The target is a putative pterin-4-alpha-carbinolamine dehydratase from Flavobacteriaceae, possibly a single domain of the protein. Its site spans the face of a β-sheet, the adjoining loops and parts of the helices near each end of the chain.

Target sequence: MTLLTQDAIEKKLLRFPDWEYYENAIHVEFEFDNFKDCFSAMSRIAFECEAQNHHPNWTNVYNILTISLSTHSANGVTEKDFKLAEAIETIVEVQE

The binder is an antibody Fv with a heavy chain (HC) and a light chain (LC), each numbered sequentially.

Starting design: VH: DVQLQESGPSLVKPSQTLSLTCSVTGDFVANRYWSWIRKFPGNRLEYMGYVSLSGKAVYNPSLKSRISITRDTSKNQYYLDLNSVTTEDTATYYCANFSGRYWGQGTLVTVSA VL: DIVLTQSPATLSVTPGNSVSLSCRASQSVGRKLHWYQQKSHESPRLLIKYASTRRSGIPSRFRGRGRGTRFRLSINSVETEDFGMYFCQQRYTKPRTFGGGTKLEIK

Structure prediction before any mutation:
Amino acid sequence: MTLLTQDAIEKKLLRFPDWEYYENAIHVEFEFDNFKDCFSAMSRIAFECEAQNHHPNWTNVYNILTISLSTHSANGVTEKDFKLAEAIETIVEVQE
Amino acid sequence: DVQLQESGPSLVKPSQTLSLTCSVTGDFVANRYWSWIRKFPGNRLEYMGYVSLSGKAVYNPSLKSRISITRDTSKNQYYLDLNSVTTEDTATYYCANFSGRYWGQGTLVTVSA
Amino acid sequence: DIVLTQSPATLSVTPGNSVSLSCRASQSVGRKLHWYQQKSHESPRLLIKYASTRRSGIPSRFRGRGRGTRFRLSINSVETEDFGMYFCQQRYTKPRTFGGGTKLEIK
């Protein structure tokens, strides 16, 4: 489990254009058409989090889902965060 | 529903700073990511950048030495400052939320002596 | 930057006929390709998300398809309200970029 440098994080984020690095985490906002779609996506994401044993700090307000990923045991961002971010993007893309 | 409206000068002289305001109603600026996009004569669109929930901005590299996107959550507004403008910065400027679901009506800014 | 090339630049059509608009990316963007419509004196309107998903409220006559580098937007039985500009946008890598647009006009 290797803590990524800021340069490495920014390079990876080129493939995640809606995500950004700040406050020692990578962050994204998703907007769905309605609450049902947002919650459905969250449910699918939750199963993936369990499969990877890696969990986000996230907030949902109606149709907006905000997600922050970091690796607490490494005190920063690691490859696990990007692995989960990729799965999250796939889940949102497929549902949409 | 969320509504956005651009405001600011329609004419700016070369070498000056272009400053625009986006006023938001129907949601809080603090709750979303917000963008600026511009459309040049000839229908070319350019994504200029956005400001995130933390108030930090991300810019198109082509503009990063000249652009600033900021917000004022107490006024429910966010802003575009573009420094050292030239006639090539003449465009219609749009504010939009990050997902592209909501757009302002656009404001034409002409840069000329 | 990822360059998006739209063709044709202008497409003239009689209402009731169907059209297909092309967007080609300089490198793969997966399915992170979105379509906007912009009518005269209006703001861009998001039509299609993720290559093929219509935004809620968009008529079923609009259909998107493609992945990777080749994308198309089809409009079946064009209506008079459909005339205007159409832009593709990629969200695969920073910065987000737009195609040069296709003007859909009455024949």

Binder residues carry an HC or LC prefix, and unprefixed residues belong to the target. The site is rich in acidic residues, including D18, E20, E29, E31, D33, E89, E93 and E96. All structures and effects described here are computed predictions for the interface, not measurements. Each variant is made from the current lead, which is initially the starting design.

HC S99Y replaces a CDR-H3 serine that hydrogen-bonds to E31 and packs against it. Against the starting design, the variant ties on predicted affinity and is not kept. The tyrosine lies along E29, F30 and E31 and hydrogen-bonds to the E29 backbone, which may offset the lost bond to E31.

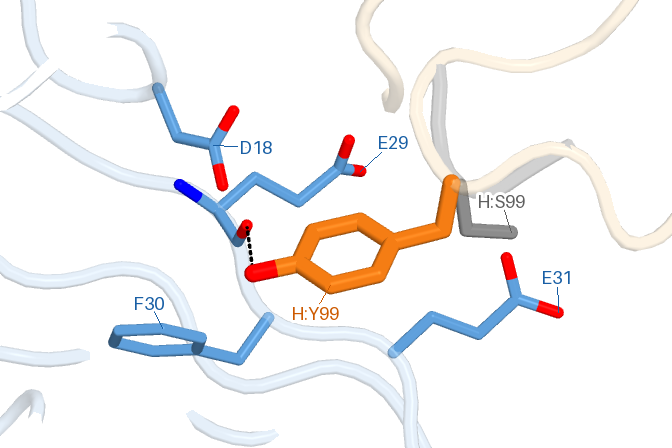
HC S99Y near D18, E29, F30 and E31, with the old side chain in gray, the new one in orange and target residues in blue. Here and below, any dashes link polar atoms that lie close in one sampled model; some don't hold up in repeat predictions, and the text doesn't count them.

LC Y92F removes the hydroxyl from a CDR-L3 tyrosine that only grazes the stretch from L14 to P17. Per the model, the mutation probably leaves recognition of the target intact, and the lead is unchanged. The phenylalanine rests against R15, so the hydroxyl appears dispensable in this background.

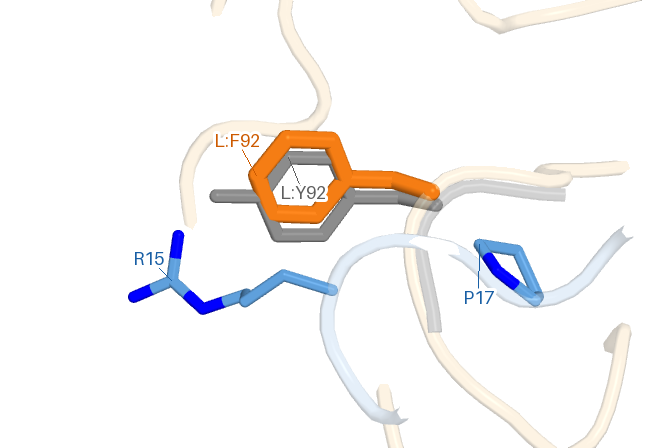
LC Y92F with target residues R15 and P17.

LC K49T alters a framework lysine that forms salt bridges with D33 and E96. With the current lead as the baseline, predicted affinity holds level, and the mutation is not adopted. The threonine makes no lasting contact, and LC Y50 and LC T53 lose interactions with E96. However, LC R55 now pairs with D33 and LC R31 with E93, suggesting that nearby arginines compensate.

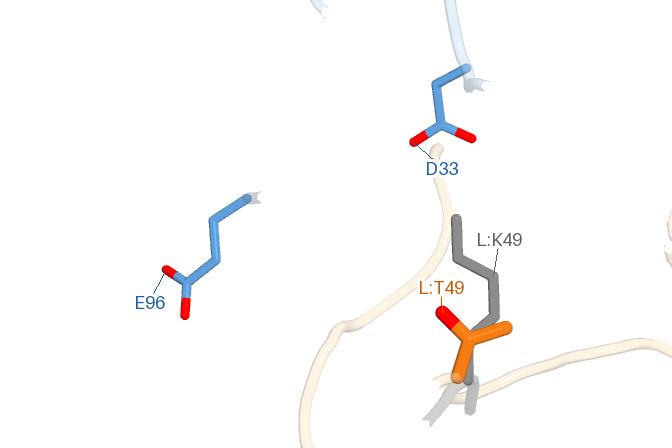
LC K49T with target residues D33 and E96.

LC K94R exchanges a CDR-L3 lysine that packs against P17 and hydrogen-bonds to the W19 backbone. In silico, affinity improves, and this variant becomes the current lead. The arginine retains those contacts and adds a backbone-to-backbone hydrogen bond with L14. Because that bond involves the main chain, the larger side chain may help by seating the loop more favorably.

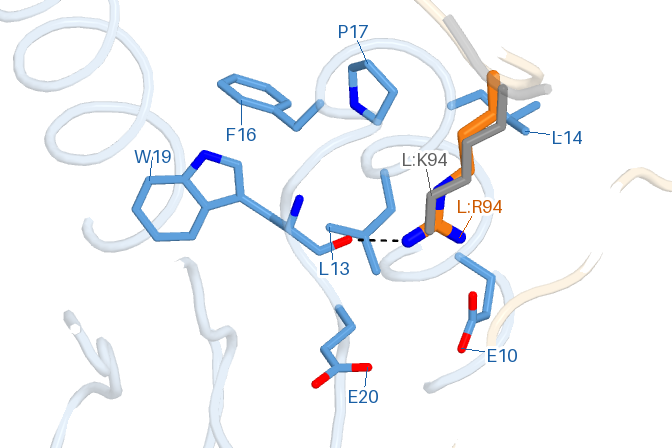
LC K94R with target residues including L13, L14, P17 and W19.

LC Y50L replaces a CDR-L2 tyrosine lying against V92 and E93 in the C-terminal helix. Against the current lead, the variant loses on predicted affinity. The leucine still touches E93 but no longer V92, probably because a short, branched side chain covers less of the helix than a broad ring does.

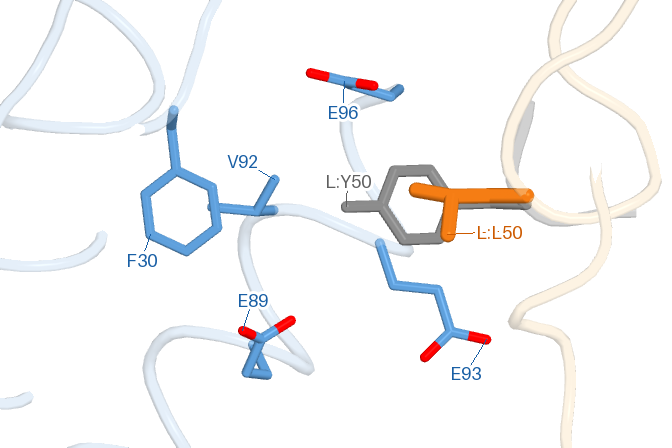
LC Y50L with target residues including V92, E93 and E96.

LC R91K changes a CDR-L3 arginine that has only marginal contact with P17. Per the model, the mutation probably impairs recognition. The lysine is just as peripheral, so direct contacts do not explain the result. HC R101 does lose its hydrogen bond to the F32 backbone, hinting that LC R91 helps position CDR-H3.

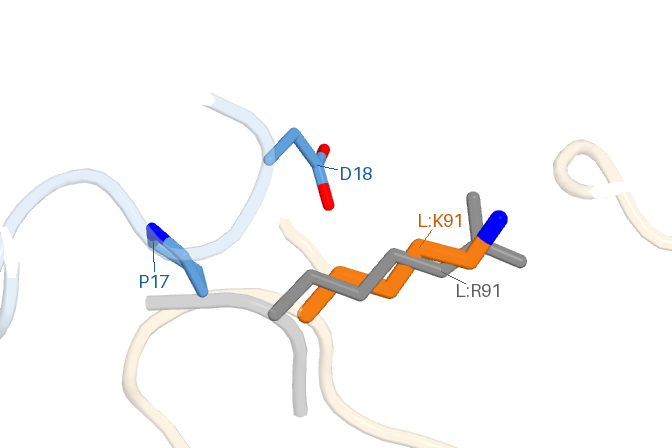
LC R91K with target residues P17 and D18.

HC S99N puts an amide in place of the serine that hydrogen-bonds to E31. Relative to the current lead, it sharply lowers predicted affinity. The complex cannot be modelled with confidence, so no new contacts can be assigned. Size alone is an unlikely explanation, since the larger tyrosine is tolerated in the starting design.

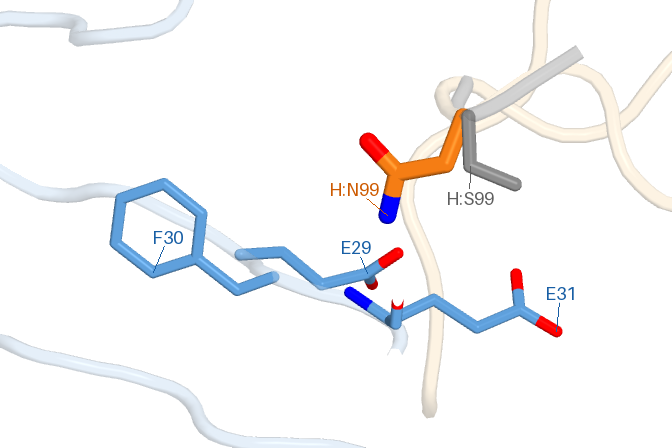
HC S99N with target residues E29, F30 and E31.

HC S99K introduces a positive charge at the same serine beside E31. In silico, affinity declines steeply relative to the current lead. Again no reliable binding arrangement emerges, and the cause remains unclear. A nearby carboxylate is evidently not enough to make lysine a suitable choice.

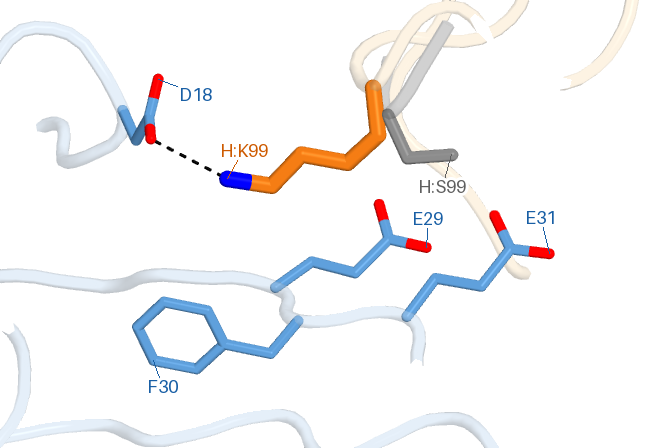
HC S99K with target residues D18, E29, F30 and E31.

HC R32K shortens a CDR-H1 arginine that forms a salt bridge with E31 and packs against I64. The variant loses to the current lead on computed affinity. The lysine touches E29 and I64 but lacks the salt bridge, and the backbone hydrogen bond from HC Y33 to E29 disappears. With charge conserved, the reach and shape of the guanidinium group are the likely difference.

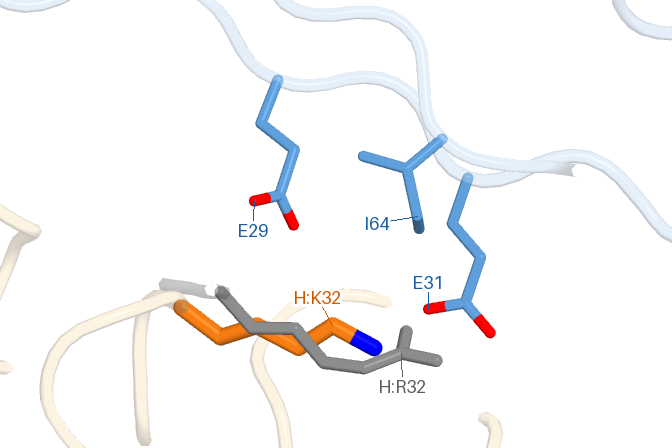
HC R32K with target residues E29, E31 and I64.

LC Y50H places a smaller, more polar ring where tyrosine meets V92 and E93. Per the model, recognition is probably impaired. The histidine touches the same residues, so the contact pattern offers no explanation. Taken with the leucine result, this suggests that the helix favors a large aromatic surface.

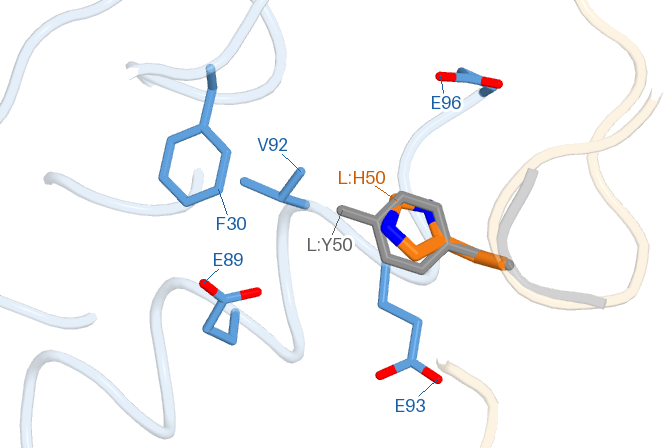
LC Y50H with target residues including V92, E93 and E96.

HC S54W enlarges a CDR-H2 serine whose only partner is Y22. With the current lead as the baseline, it raises predicted affinity substantially and is carried forward. The tryptophan packs against Y22, H27 and T66, and its indole probably covers sheet surface that serine leaves exposed. HC Y33 also gains packing with E20 and V28, and LC R31 bonds to the E93 backbone, although LC T93 loses its bond to the L14 backbone.

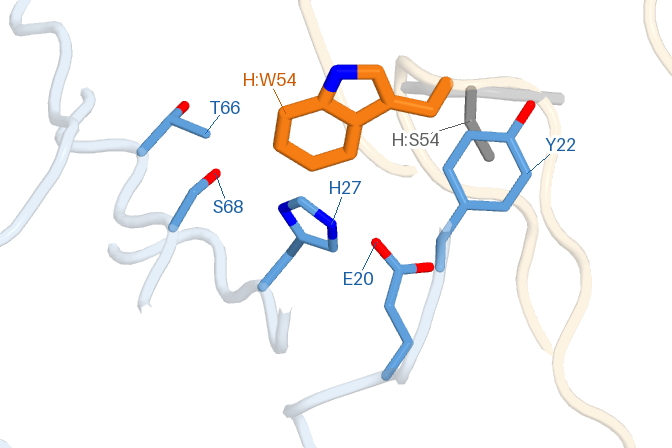
HC S54W with target residues including Y22, H27 and T66.

HC F98R replaces a CDR-H3 phenylalanine that packs against D18. In silico, affinity improves over the current lead, and the mutation joins LC K94R and HC S54W. The arginine keeps the packing, forms a salt bridge with D18 and hydrogen-bonds to the backbones of D18 and E29. A charged donor probably suits this acidic spot better than a nonpolar ring. HC Y50 and HC W54 also gain hydrogen bonds to E20 and H27, respectively.

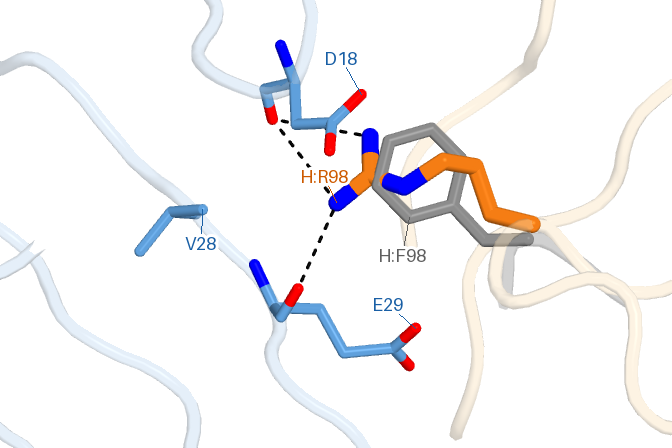
HC F98R with target residues D18, V28 and E29.

LC Y92I revisits the CDR-L3 tyrosine, which in the current lead packs against R15 and hydrogen-bonds to it. The variant loses heavily on predicted affinity. The isoleucine makes only glancing contact, and HC Y50 and HC W54 lose hydrogen bonds across the interface. Since phenylalanine is tolerated, albeit in the starting design, the flat ring against R15 may matter more than the hydroxyl.

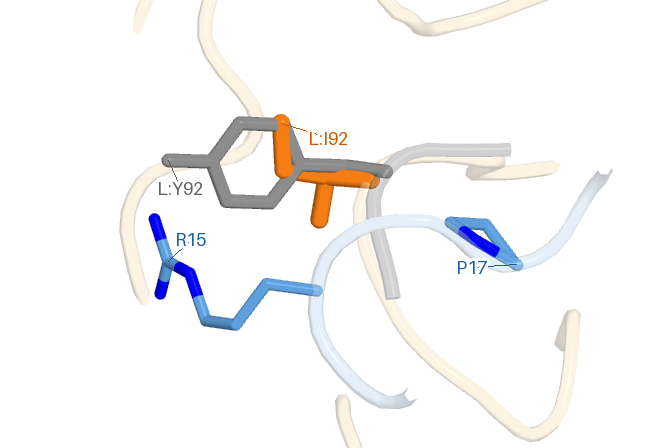
LC Y92I with target residues R15 and P17.

HC N97Q adds a methylene to a CDR-H3 asparagine that hydrogen-bonds to E31. Per the model, the mutation probably impairs recognition severely. The glutamine scarcely reaches E31, and HC Y33 loses contacts with E20, V28 and E29. New salt bridges from HC R32 to E29 and HC K56 to E10 do not make up the difference. The amide apparently needs the shorter linker to meet its partner.

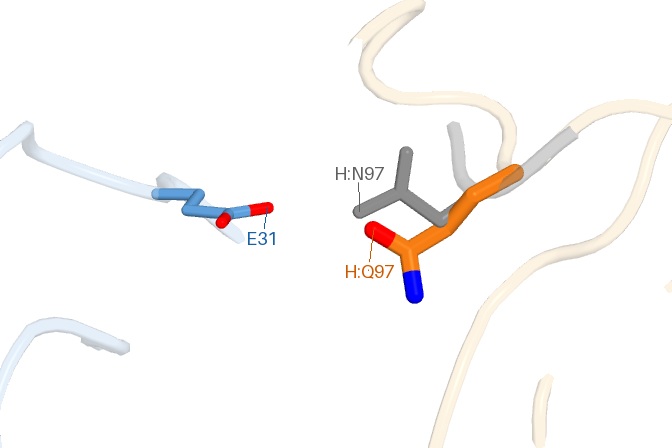
HC N97Q with target residue E31.

HC R98G removes the side chain that pairs with D18 and bonds to the D18 and E29 backbones. Compared with the current lead, it greatly lowers predicted affinity. The glycine has no persistent target contact, and HC Y33 loses its hold on E20 and V28. The arginine thus seems to anchor the center of the interface, and glycine may also loosen the loop.

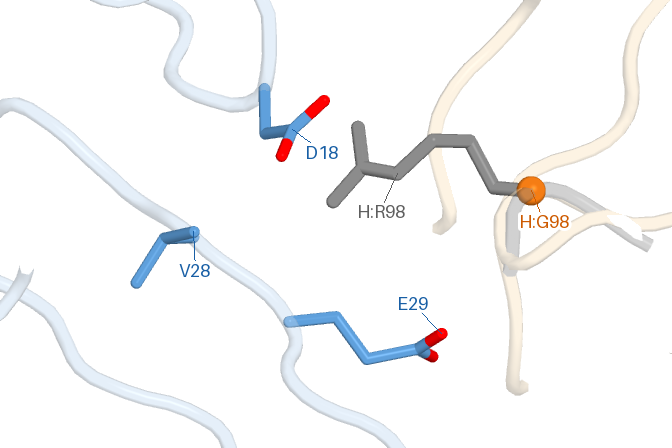
HC R98G with target residues D18, V28 and E29.

HC S99Y is next tested in the current lead, where the serine still packs against E31 and hydrogen-bonds to it. In silico, affinity declines sharply. The tyrosine now touches E31 and bonds to D33, while HC R101 loses packing with E31 and HC Y50 its bond to the D18 backbone. In the starting design this tyrosine bonds to the E29 backbone, which HC R98 now engages, so competition for space may explain the different outcome.

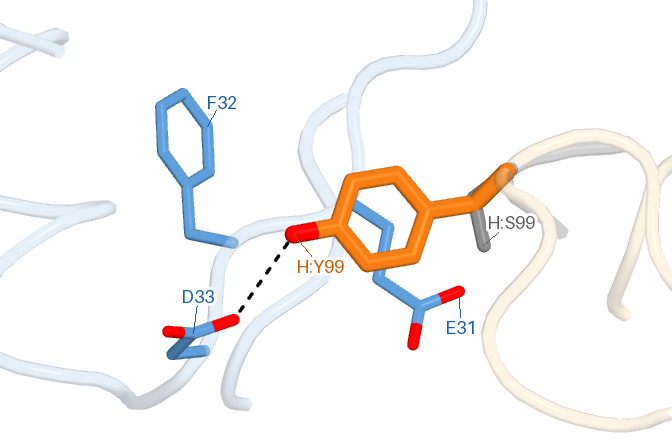
HC S99Y with target residues E31, F32 and D33.

LC R31I changes a CDR-L1 arginine that packs against E93 and hydrogen-bonds to the backbones of E93 and E96. Against the current lead, the variant loses by a wide margin on predicted affinity. The isoleucine keeps only the packing, and HC Y50 loses its bonds to D18 and E20. Exposed carbonyls at the end of the helix probably call for a donor that a hydrocarbon side chain cannot supply.

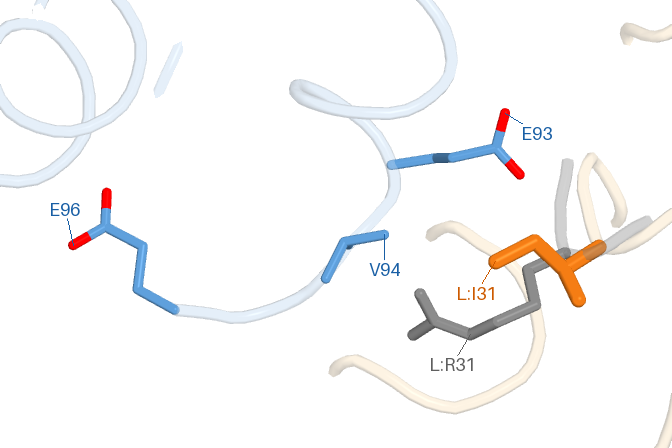
LC R31I with target residues E93, V94 and E96.

LC K32Y replaces a CDR-L1 lysine that forms a salt bridge with E89 and packs against E89 and E93. Per the model, recognition probably suffers severely. The tyrosine preserves the packing and hydrogen-bonds to the side chain and backbone of E89, but the salt bridge is gone, as are HC Y50's bonds to D18 and E20. Neutral hydrogen bonds appear to be a poor substitute for charge between these glutamates.

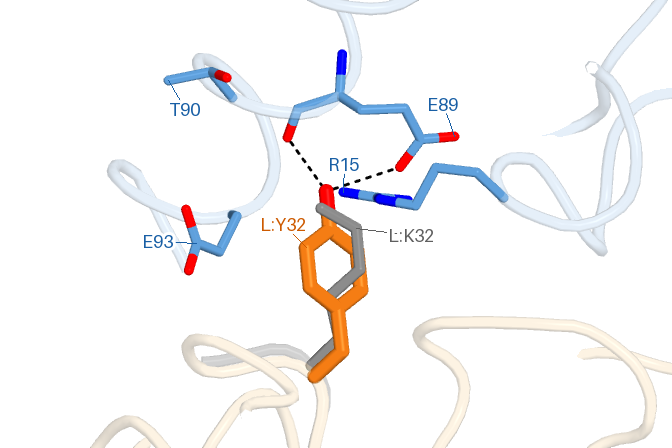
LC K32Y with target residues R15, E89, T90 and E93.

The best design overall carries LC K94R, HC S54W and HC F98R. Its predicted affinity is far above that of the starting design, and its interface is modelled with confidence. In this complex, LC R94 also forms a salt bridge with E10 and contacts L13.

Final design: VH: DVQLQESGPSLVKPSQTLSLTCSVTGDFVANRYWSWIRKFPGNRLEYMGYVSLWGKAVYNPSLKSRISITRDTSKNQYYLDLNSVTTEDTATYYCANRSGRYWGQGTLVTVSA VL: DIVLTQSPATLSVTPGNSVSLSCRASQSVGRKLHWYQQKSHESPRLLIKYASTRRSGIPSRFRGRGRGTRFRLSINSVETEDFGMYFCQQRYTRPRTFGGGTKLEIK

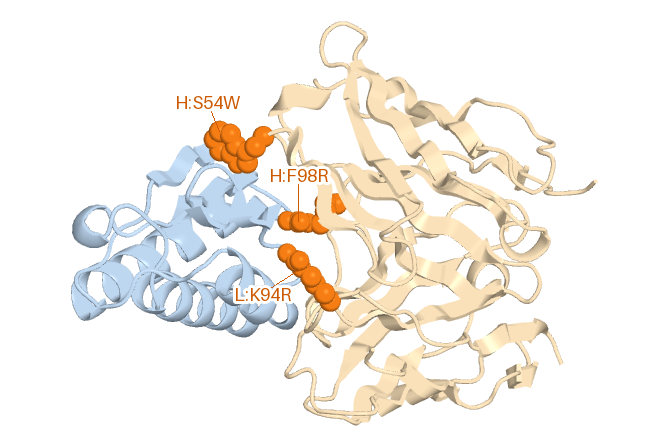
The final complex, with the target in pale blue, the binder in pale orange and side chains that differ from the start as orange spheres.

For this target, the predictions favor well-placed positive side chains against the acidic residues and exposed backbone. Arginine suits HC 98 at D18, HC 32 at E31, LC 94 along the stretch from E10 to W19, and LC 31 at the end of the C-terminal helix, while lysine suits LC 32 at E89. Large aromatics are favored beside these charged contacts: tryptophan at HC 54 over Y22 and H27, tyrosine at LC 50 on V92 and E93, and a ring at LC 92 against R15. E31 is best served by the short polar side chains of HC N97 and HC S99.

The predictions argue against lengthening those short residues in the final design, shrinking the aromatics, or removing the charge at HC 98, LC 31 or LC 32, whereas the charge at LC 49 appears replaceable in the starting design. They also disfavor treating lysine as equivalent to arginine, even at the peripheral LC 91, and assuming that a mutation tolerated in one background will be tolerated once neighboring positions change.